Side-chain changes in a minibinder against a DUF924-domain-containing protein

The target is a DUF924-domain-containing protein from Pleosporineae.

Target sequence (possibly a single domain of the protein): MTQATLDGVFSHAFLDDISNFWFRHLEAEHVIIPSIEDAAPWFSQSDAYDWECFGKFGAQLELIQTMQPSVADILTAAKPSSPLHWISLIILLDQIPRNCFRGAKALVVFTLFDKLAFEVASQALELDLPKEKRVRFRLAYRFWFYMPMEHSENLEVHKKLKEAHSEMWHDHEMLLEKAVKGWDGPFAQHHAVLLKRRDSFKKFRETMEGICEDKKSLLRRFGRFPQRNSALGRPSTVEEIEWLKIR

Starting binder sequence: MDEREAKITQIALKIAQKYRDSPDITKDVEKDVKKVEKDFNDEEKEVFLEVVEIVVKAYLERRKQ

Computed backbone of the complex, before any changes:
């Protein structure tokens, strides 16, 4: 199998299928400011949802696993032409493998797909895509650029994640301040939605910040995510075993 | 890049995905494969059948879970 096989896996239509599937439950205002309930399909375990992910995207993930492509190979095939195309790649590599490969099968998630997702996201950040006007104030889209950093076992990456999240929150606080004053410039629609949905914004931010602090706490304590030990074939320490029992 | 090989890969994906939930995926896939591979040369058949085999095997393994 060659680069031409990878070109057959990836197309703009395929990237659109990913984002259309992933965001199908969101109305336009909820893309701008999601609630915690809007995020539930992404972060809850459901056998039916996992089966649907595998049916739609499992074949392509199996081909990627077989071919072992570089990110350069993937980008050459996919030719992403919008911030949402990059988000589709990140979701395909970072999230959908978690739905498709659970338990003992999660080895490929942690050893292949997370590395590909982190590199794709890193390139998107270097291109400043999260601040591109089509996604900057669409919170349900923008935060996916940062998700591969959340999955890193490197504490320095989580410090960069905190900085990126802080910039995202600051952007929205500045947008809210302008909307309260009756501002009529660019992003007027986003101003109105943020004002209307500011309680949802606050709860979403607090929940995401709490999750990120919990992950940093695990890395400070154990230097790694103990819940991955079984899939990776790495022995747990006594302290990790105790944590796994009561988590 | 070889546009023809990319299209052959897409055709293989579509055939395998069409029958993901079929009670006899191997039989149903083989039927469509035989119709389509008539138009392929030997190199194209090799790529096509390799993709079909990988995907069908993945679907069969998933059913065991």
């Amino acid at each position: 199998m060659t680069q031409a096989t990878l070109d057959g896996v990836f197309s703009h239509a395929f990237l659109d299928d990913i984002s259309n599937f992933w965001f199908r439950h969101l109305e336009a205002e909820h893309v701008i400011i999601p609630s915690i309930e809007d995020a539930a399909p992404w972060f809850s375990q459901s056998d039916a949802y996992d089966w649907e992910c595998f049916g739609k995207f499992g074949a392509q993930l199996e081909l990627i696993q077989t071919m072992q492509p570089s990110v350069a190979d993937i980008l050459t095939a996919a030719k992403p032409s919008s911030p949402l195309h990059w988000i589709s790649l990140i979701i395909l590599l970072d999230q959908i493998p978690r739905n498709c490969f659970r338990g003992a099968k999660a080895l490929v998630v942690f050893t292949l797909f997370d590395k590909l997702a982190f590199e794709v996201a890193s390139q998107a950040l270097e291109l400043d895509l999260p601040k591109e006007k089509r996604v900057r104030f669409r919170l349900a889209y923008r935060f996916w650029f940062y998700m591969p950093m959340e999955h890193s076992e490197n504490l320095e990456v989580h410090k960069k994640l905190k900085e990126a999240h802080s910039e995202m929150w600051h952007d929205h606080e500045m947008l809210l301040e302008k909307a309260v004053k009756g501002w009529d410039g660019p992003f007027a629609q986003h101003h109105a939605v943020l004002l209307k949905r500011r309680d949802s914004f606050k709860k979403f931010r607090e929940t995401m910040e709490g999750i990120c602090e919990d992950k940093k706490s695990l890395l400070r304590r154990f230097g790694r995510f103990p819940q991955r030990n079984s899939a990776l074939g790495r022995p747990s320490t006594v302290e990790e075993i105790e944590w796994l029992k009561i988590r | 890049m070889d546009e023809r090989e990319a299209k052959i890969t897409q055709i293989a994906l579509k055939i395998a995905q069409k029958y993901r939930d079929s009670p006899d995926i191997t039989k149903d896939v083989e039927k469509d494969v035989k119709k389509v591979e008539k138009d392929f040369n030997d190199e194209e058949k090799e790529v096509f059948l390799e993709v079909v085999e990988i995907v069908v095997k993945a679907y069969l393994e998933r059913r065991k879970q």

All structures and effects on binding described here are computed predictions, and none was measured experimentally.

1. When E5->I and V55->I are put into the starting binder, predicted affinity for the target rises. In the binder's first helix, I5 keeps the glutamate's contact with target A4 but gives up its hydrogen bond to target T2. In the third helix, I55 rests against target A59 as the valine did, while binder L13 gains contact with target Q60. Added nonpolar surface may outweigh the lost bond, although neither change can be credited alone. Both enter the baseline, the best design so far.

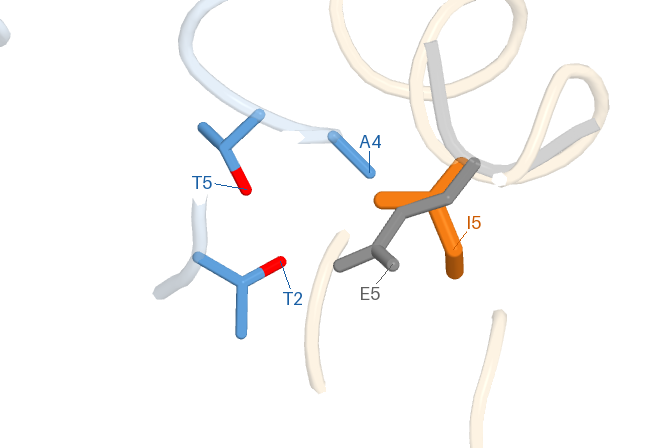
E5->I is shown near target T2, A4 and T5, with the old side chain gray, the new one orange and target residues blue. Only one of the repeated predictions is pictured each time, with dashes for its possible hydrogen bonds; only those that persist from model to model count as bonds in the text.

2. The Q17->N design's predicted affinity is lower than the baseline's. From the binder's first helix, Q17 hydrogen-bonds to target Q60 and to the backbone of target K56, whereas N17 only grazes target G55 and A59. Asparagine has the same amide on a chain one carbon shorter, so it probably cannot reach these partners. Glutamine stays.

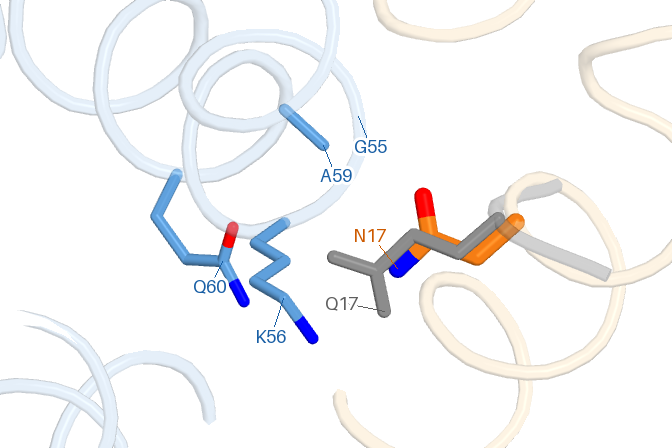
Q17->N is shown with target G55, K56, A59 and Q60.

3. The affinity conferred by L13->I is predicted to exceed that of the baseline. L13, in the binder's first helix, lies against target A59, Q60 and L63. Isoleucine keeps L63 and exchanges the others for target V9. The two side chains are the same size, so the gain likely comes from shape, with the earlier branch of isoleucine fitting the nonpolar V9 and L63 better. The change is carried forward.

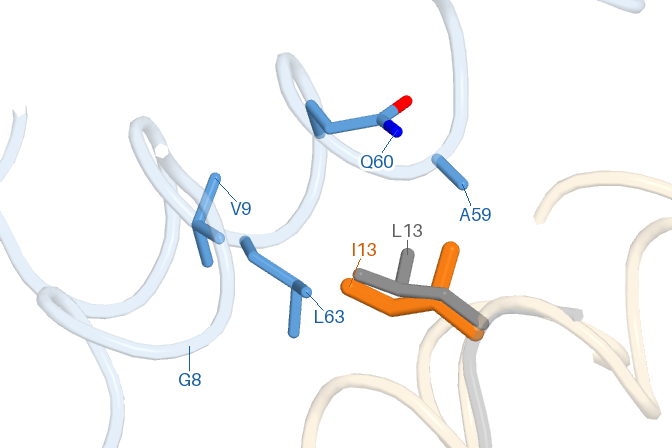
L13->I is shown among target G8, V9, A59, Q60 and L63.

4. With A6->F and I13->V together, the modelled grip on the target is far looser than before. In the binder's first helix, F6 extends the alanine's contact with target D7 to G8. The smaller V13 loses target V9 and only brushes Q60 and L63, while binder V51 picks up target M1. Underfilling at position 13 is a plausible cause, but the bulky ring at position 6 could also contribute. Neither change is kept.

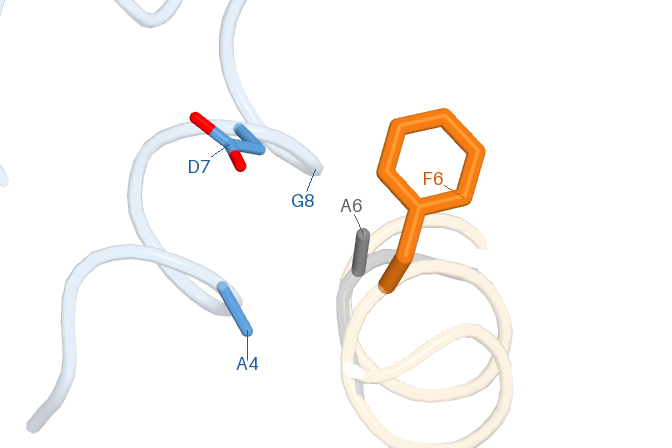
A6->F is shown beside target A4, D7 and G8.

5. It seems that R62->Y, when placed in the baseline, is of little consequence for predicted binding. From the binder's third helix, both side chains lie against target W51 and F54, but tyrosine lacks the arginine's hydrogen bond to the backbone of target C100. Covering the aromatic pair may matter more than the bond or the charge. Arginine is retained.

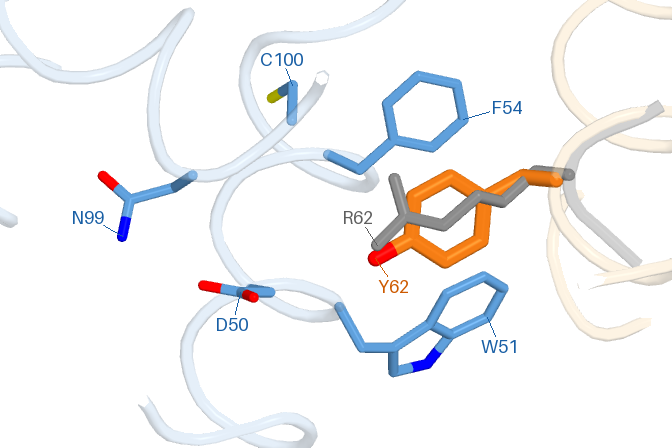
R62->Y is shown with target D50, W51, F54, N99 and C100.

6. Binding under R20->F is predicted to improve. R20, in the loop after the binder's first helix, touches target W51 and G55 and hydrogen-bonds to the W51 backbone. Phenylalanine gives up that bond, keeps both neighbors and also reaches target F54. Elsewhere, binder Q17 gains a hydrogen bond to target Q60, binder I54 loses target T66, and binder R62 loses its bond to target C100. A ring probably suits this aromatic patch better than a flexible, charged chain. F20 joins the baseline.

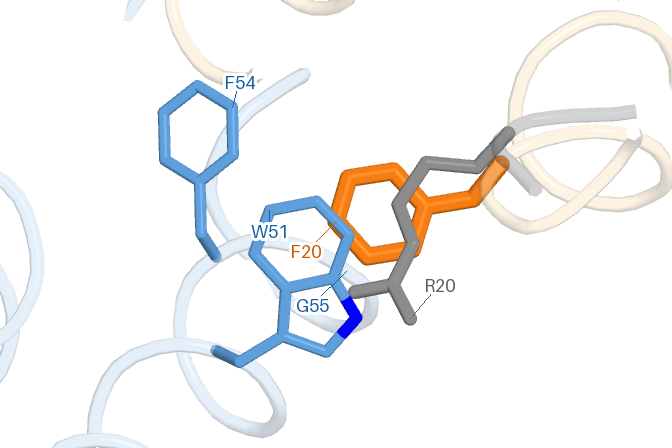
R20->F is shown against target W51, F54 and G55.

7. When Q10->E is put into the binder, predicted affinity holds. Q10, in the first helix, rests on target G8, which glutamate hardly reaches, and binder R62 recovers its bond to the target C100 backbone. The contact with G8 may be worth little, or the two shifts may cancel. The baseline keeps Q10.

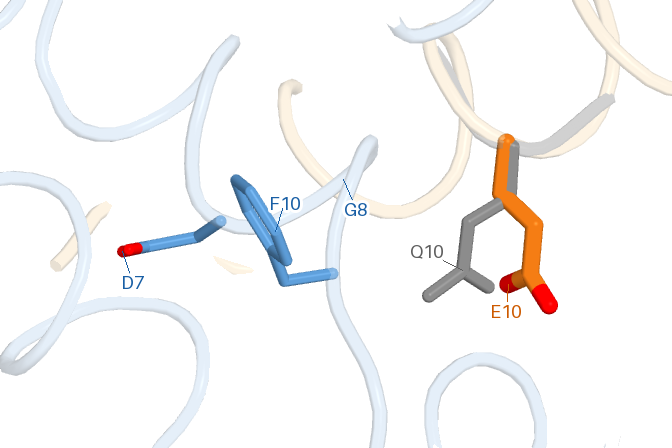
Q10->E is shown near target D7, G8 and F10.

8. The D21->V design's computed affinity is about the same as the baseline's. The binder's loop residue D21 hydrogen-bonds to target W51, while valine cannot form a side-chain hydrogen bond and makes only glancing contact. The bond appears dispensable, perhaps because water can serve these polar groups equally well. The change is not adopted.

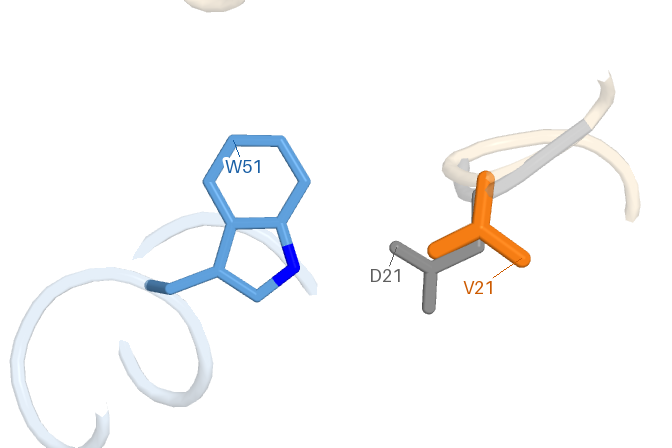
D21->V is shown next to target W51.

9. The predicted affinity conferred by E50->K roughly equals that of the baseline. E50, in the binder's third helix, only skims target M1, and lysine finds no lasting partner. Tolerance of a charge reversal suggests that this position lies outside the working interface. E50 remains.

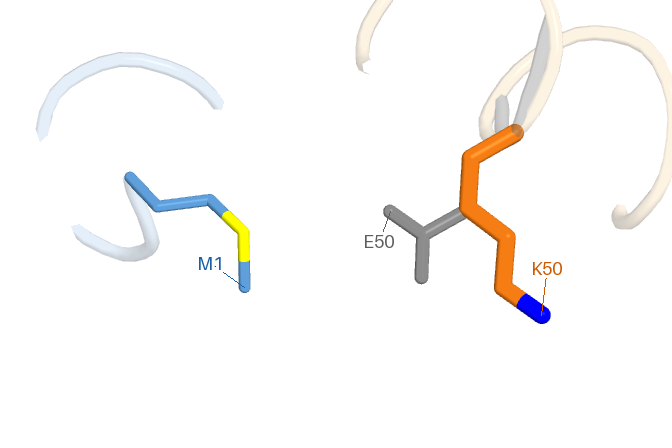
E50->K is shown with target M1.

10. The R62->K design's modelled grip is scarcely tighter or looser than before. Lysine covers target W51 and F54 as arginine does, and adds the hydrogen bond to the target C100 backbone that the current baseline lacks. Losing that bond with tyrosine and gaining it with lysine are both neutral, which suggests that it contributes little. R62 is again retained.

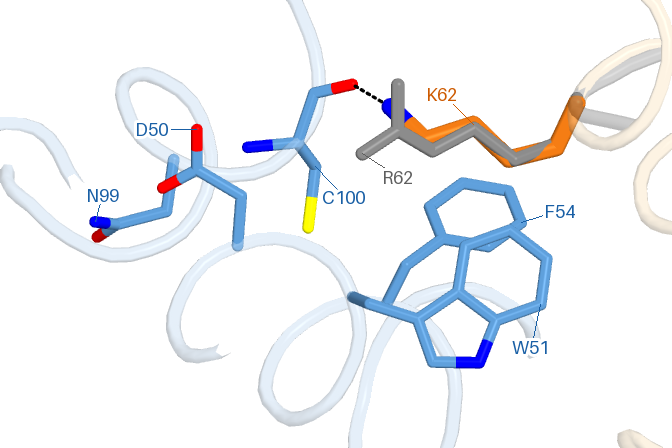
R62->K is shown among target D50, W51, F54, N99 and C100.

11. It seems that R63->K and Q65->D, placed together in the baseline, make little difference to predicted binding. At the end of the binder's third helix, K63 settles against target W51, which arginine only grazed. The terminal D65 turns the glutamine's contact with target K105 into a salt bridge. An ion pair at a chain end may be too exposed and mobile to add much. Neither change is carried forward.

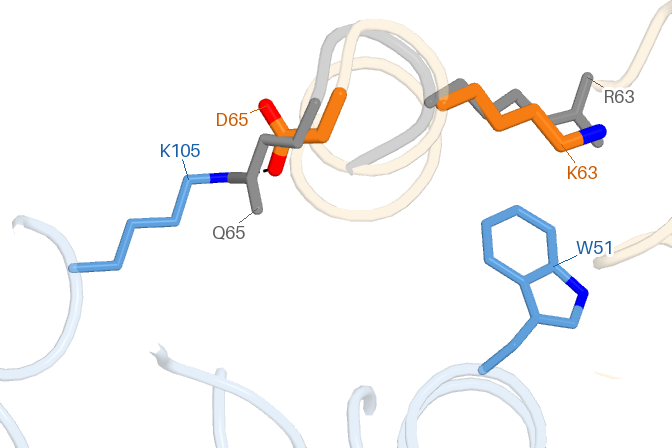
Q65->D and R63->K are shown with target W51 and K105.

12. Binding under A6->L is predicted to be preserved. Like the earlier phenylalanine, leucine at this binder position touches target G8 as well as D7, but an aspartate and a glycine offer little nonpolar surface to bury. This tolerance makes I13->V the likelier cause of the large loss in design 4, without clearing the bigger phenylalanine. Alanine stays.

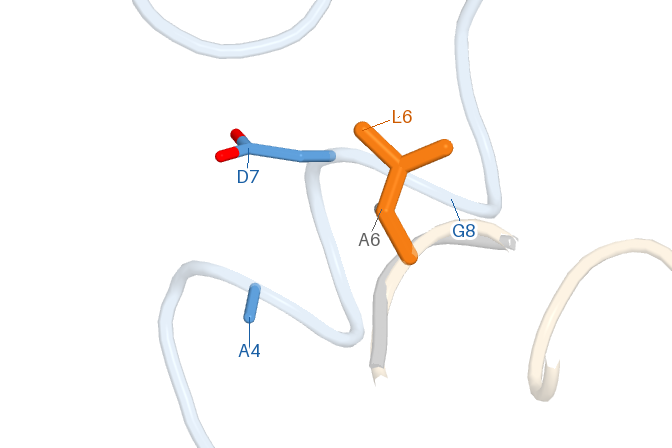
A6->L is shown beside target A4, D7 and G8.

13. When Y59->L is put into the binder, predicted affinity falls. Leucine, in the third helix, still meets target F54 as tyrosine did, but binder F20 loses its own contact with that residue, and binder I13 gains target Q60. The tyrosine ring may therefore both cover F54 and help hold F20 in an aromatic cluster. Y59 is kept.

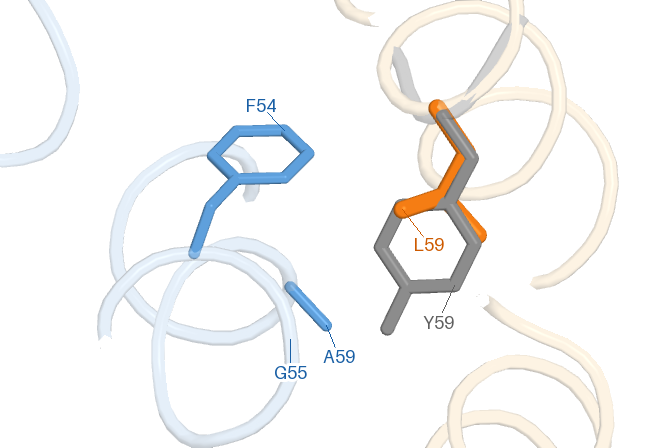
Y59->L is shown with target F54, G55 and A59.

14. The F20->T design's expected affinity is lower than the baseline's. Threonine in the binder's loop keeps target W51 but loses F54 and G55, while binder I13 again touches target Q60. A short, polar side chain probably leaves too much of the patch uncovered, consistent with the advantage of phenylalanine over arginine. F20 remains.

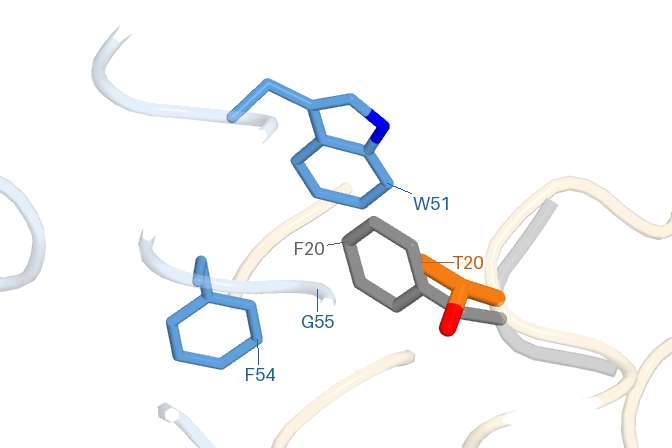
F20->T is shown near target W51, F54 and G55.

15. The affinity conferred by M1->T is computed to be about equal to that of the baseline. Neither residue at the binder's N-terminus holds a persistent contact with the target, so there is apparently little to gain or lose. Methionine is retained.

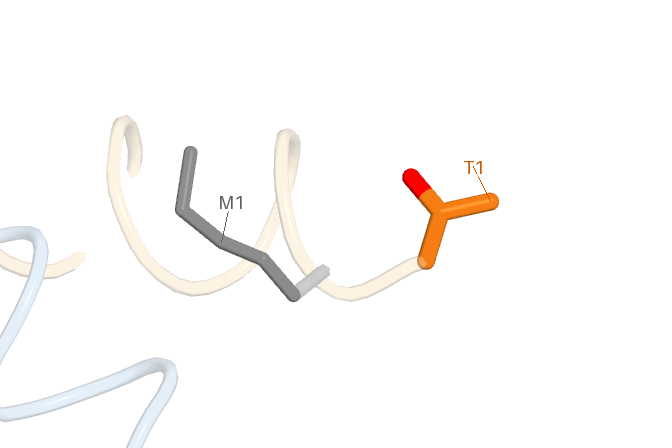
M1->T is shown with the old binder laid onto the new pose and no target residue close enough to be drawn.

16. With E61->T and Q65->K, the predicted grip is about as tight as before. Binder E61, in the third helix, brushes target K105, and binder Q65 lies against it. Neither replacement stays in touch with the target, though binder R62 regains its bond to the target C100 backbone. Together with design 11, this suggests that K105 contributes little. The baseline is unchanged.

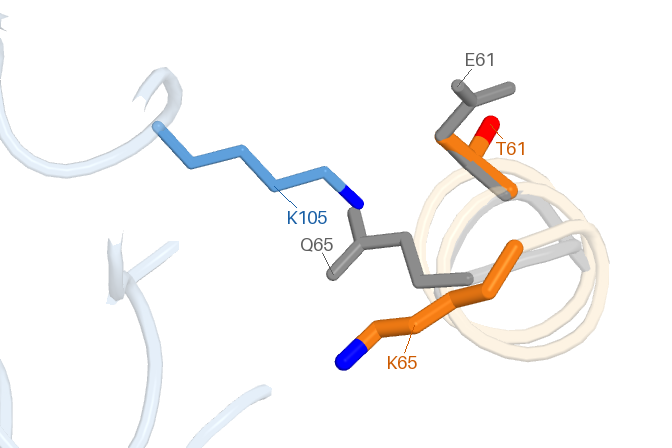
Q65->K and E61->T are shown with target K105.

17. It seems that I13->F, when placed in the baseline, is unfavorable to predicted binding. The ring keeps target V9 and L63 and adds A59 and Q60. Binder I54 also gains target E62, and binder Y59 gains target A59. These extra contacts do not explain the loss, though the ring may be too bulky to sit comfortably between the helices. Isoleucine stays.

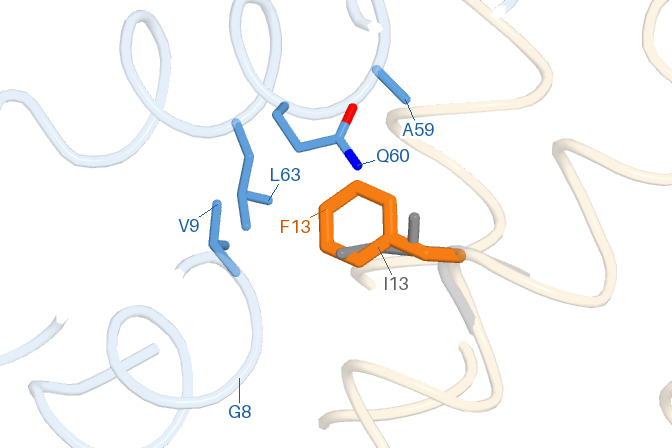
I13->F is shown among target G8, V9, A59, Q60 and L63.

The best design overall is design 6, which carries E5->I, L13->I, R20->F and V55->I. It is predicted to bind far better than the starting binder, and its interface is modelled with confidence.

Final binder sequence: MDERIAKITQIAIKIAQKYFDSPDITKDVEKDVKKVEKDFNDEEKEVFLEVVEIIVKAYLERRKQ

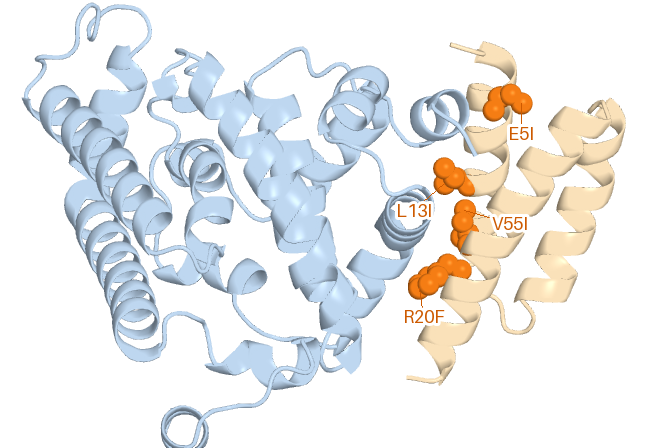
The whole final complex is shown with the target pale blue, the binder pale orange and the side chains that differ from the start as orange spheres.

The predictions favor a binder that covers two nonpolar patches on this target. At target V9 and L63, binder position 13 needs a medium-sized, branched side chain, with isoleucine preferred to leucine. Binder V51, I54 and I55 surround L63 in the model, although V51 and I54 were never varied, and I55 is supported only jointly with I5, which lies against target A4. At target W51 and F54, the predictions favor aromatic rings at binder positions 20 and 59, while position 62 accepts arginine, lysine or tyrosine. Between the patches, binder position 17 favors glutamine, long enough to hydrogen-bond to target Q60 and the K56 backbone.

The changes to avoid are phenylalanine and probably valine at binder position 13, asparagine at 17, a short polar residue at 20, and leucine in place of tyrosine at 59. Binder positions 1, 10, 21, 50, 61, 63 and 65 tolerate the substitutions tried, as position 6 does leucine. Added polar contacts with target C100 or K105 bring no predicted gain, whereas well-fitted nonpolar side chains on the two patches do.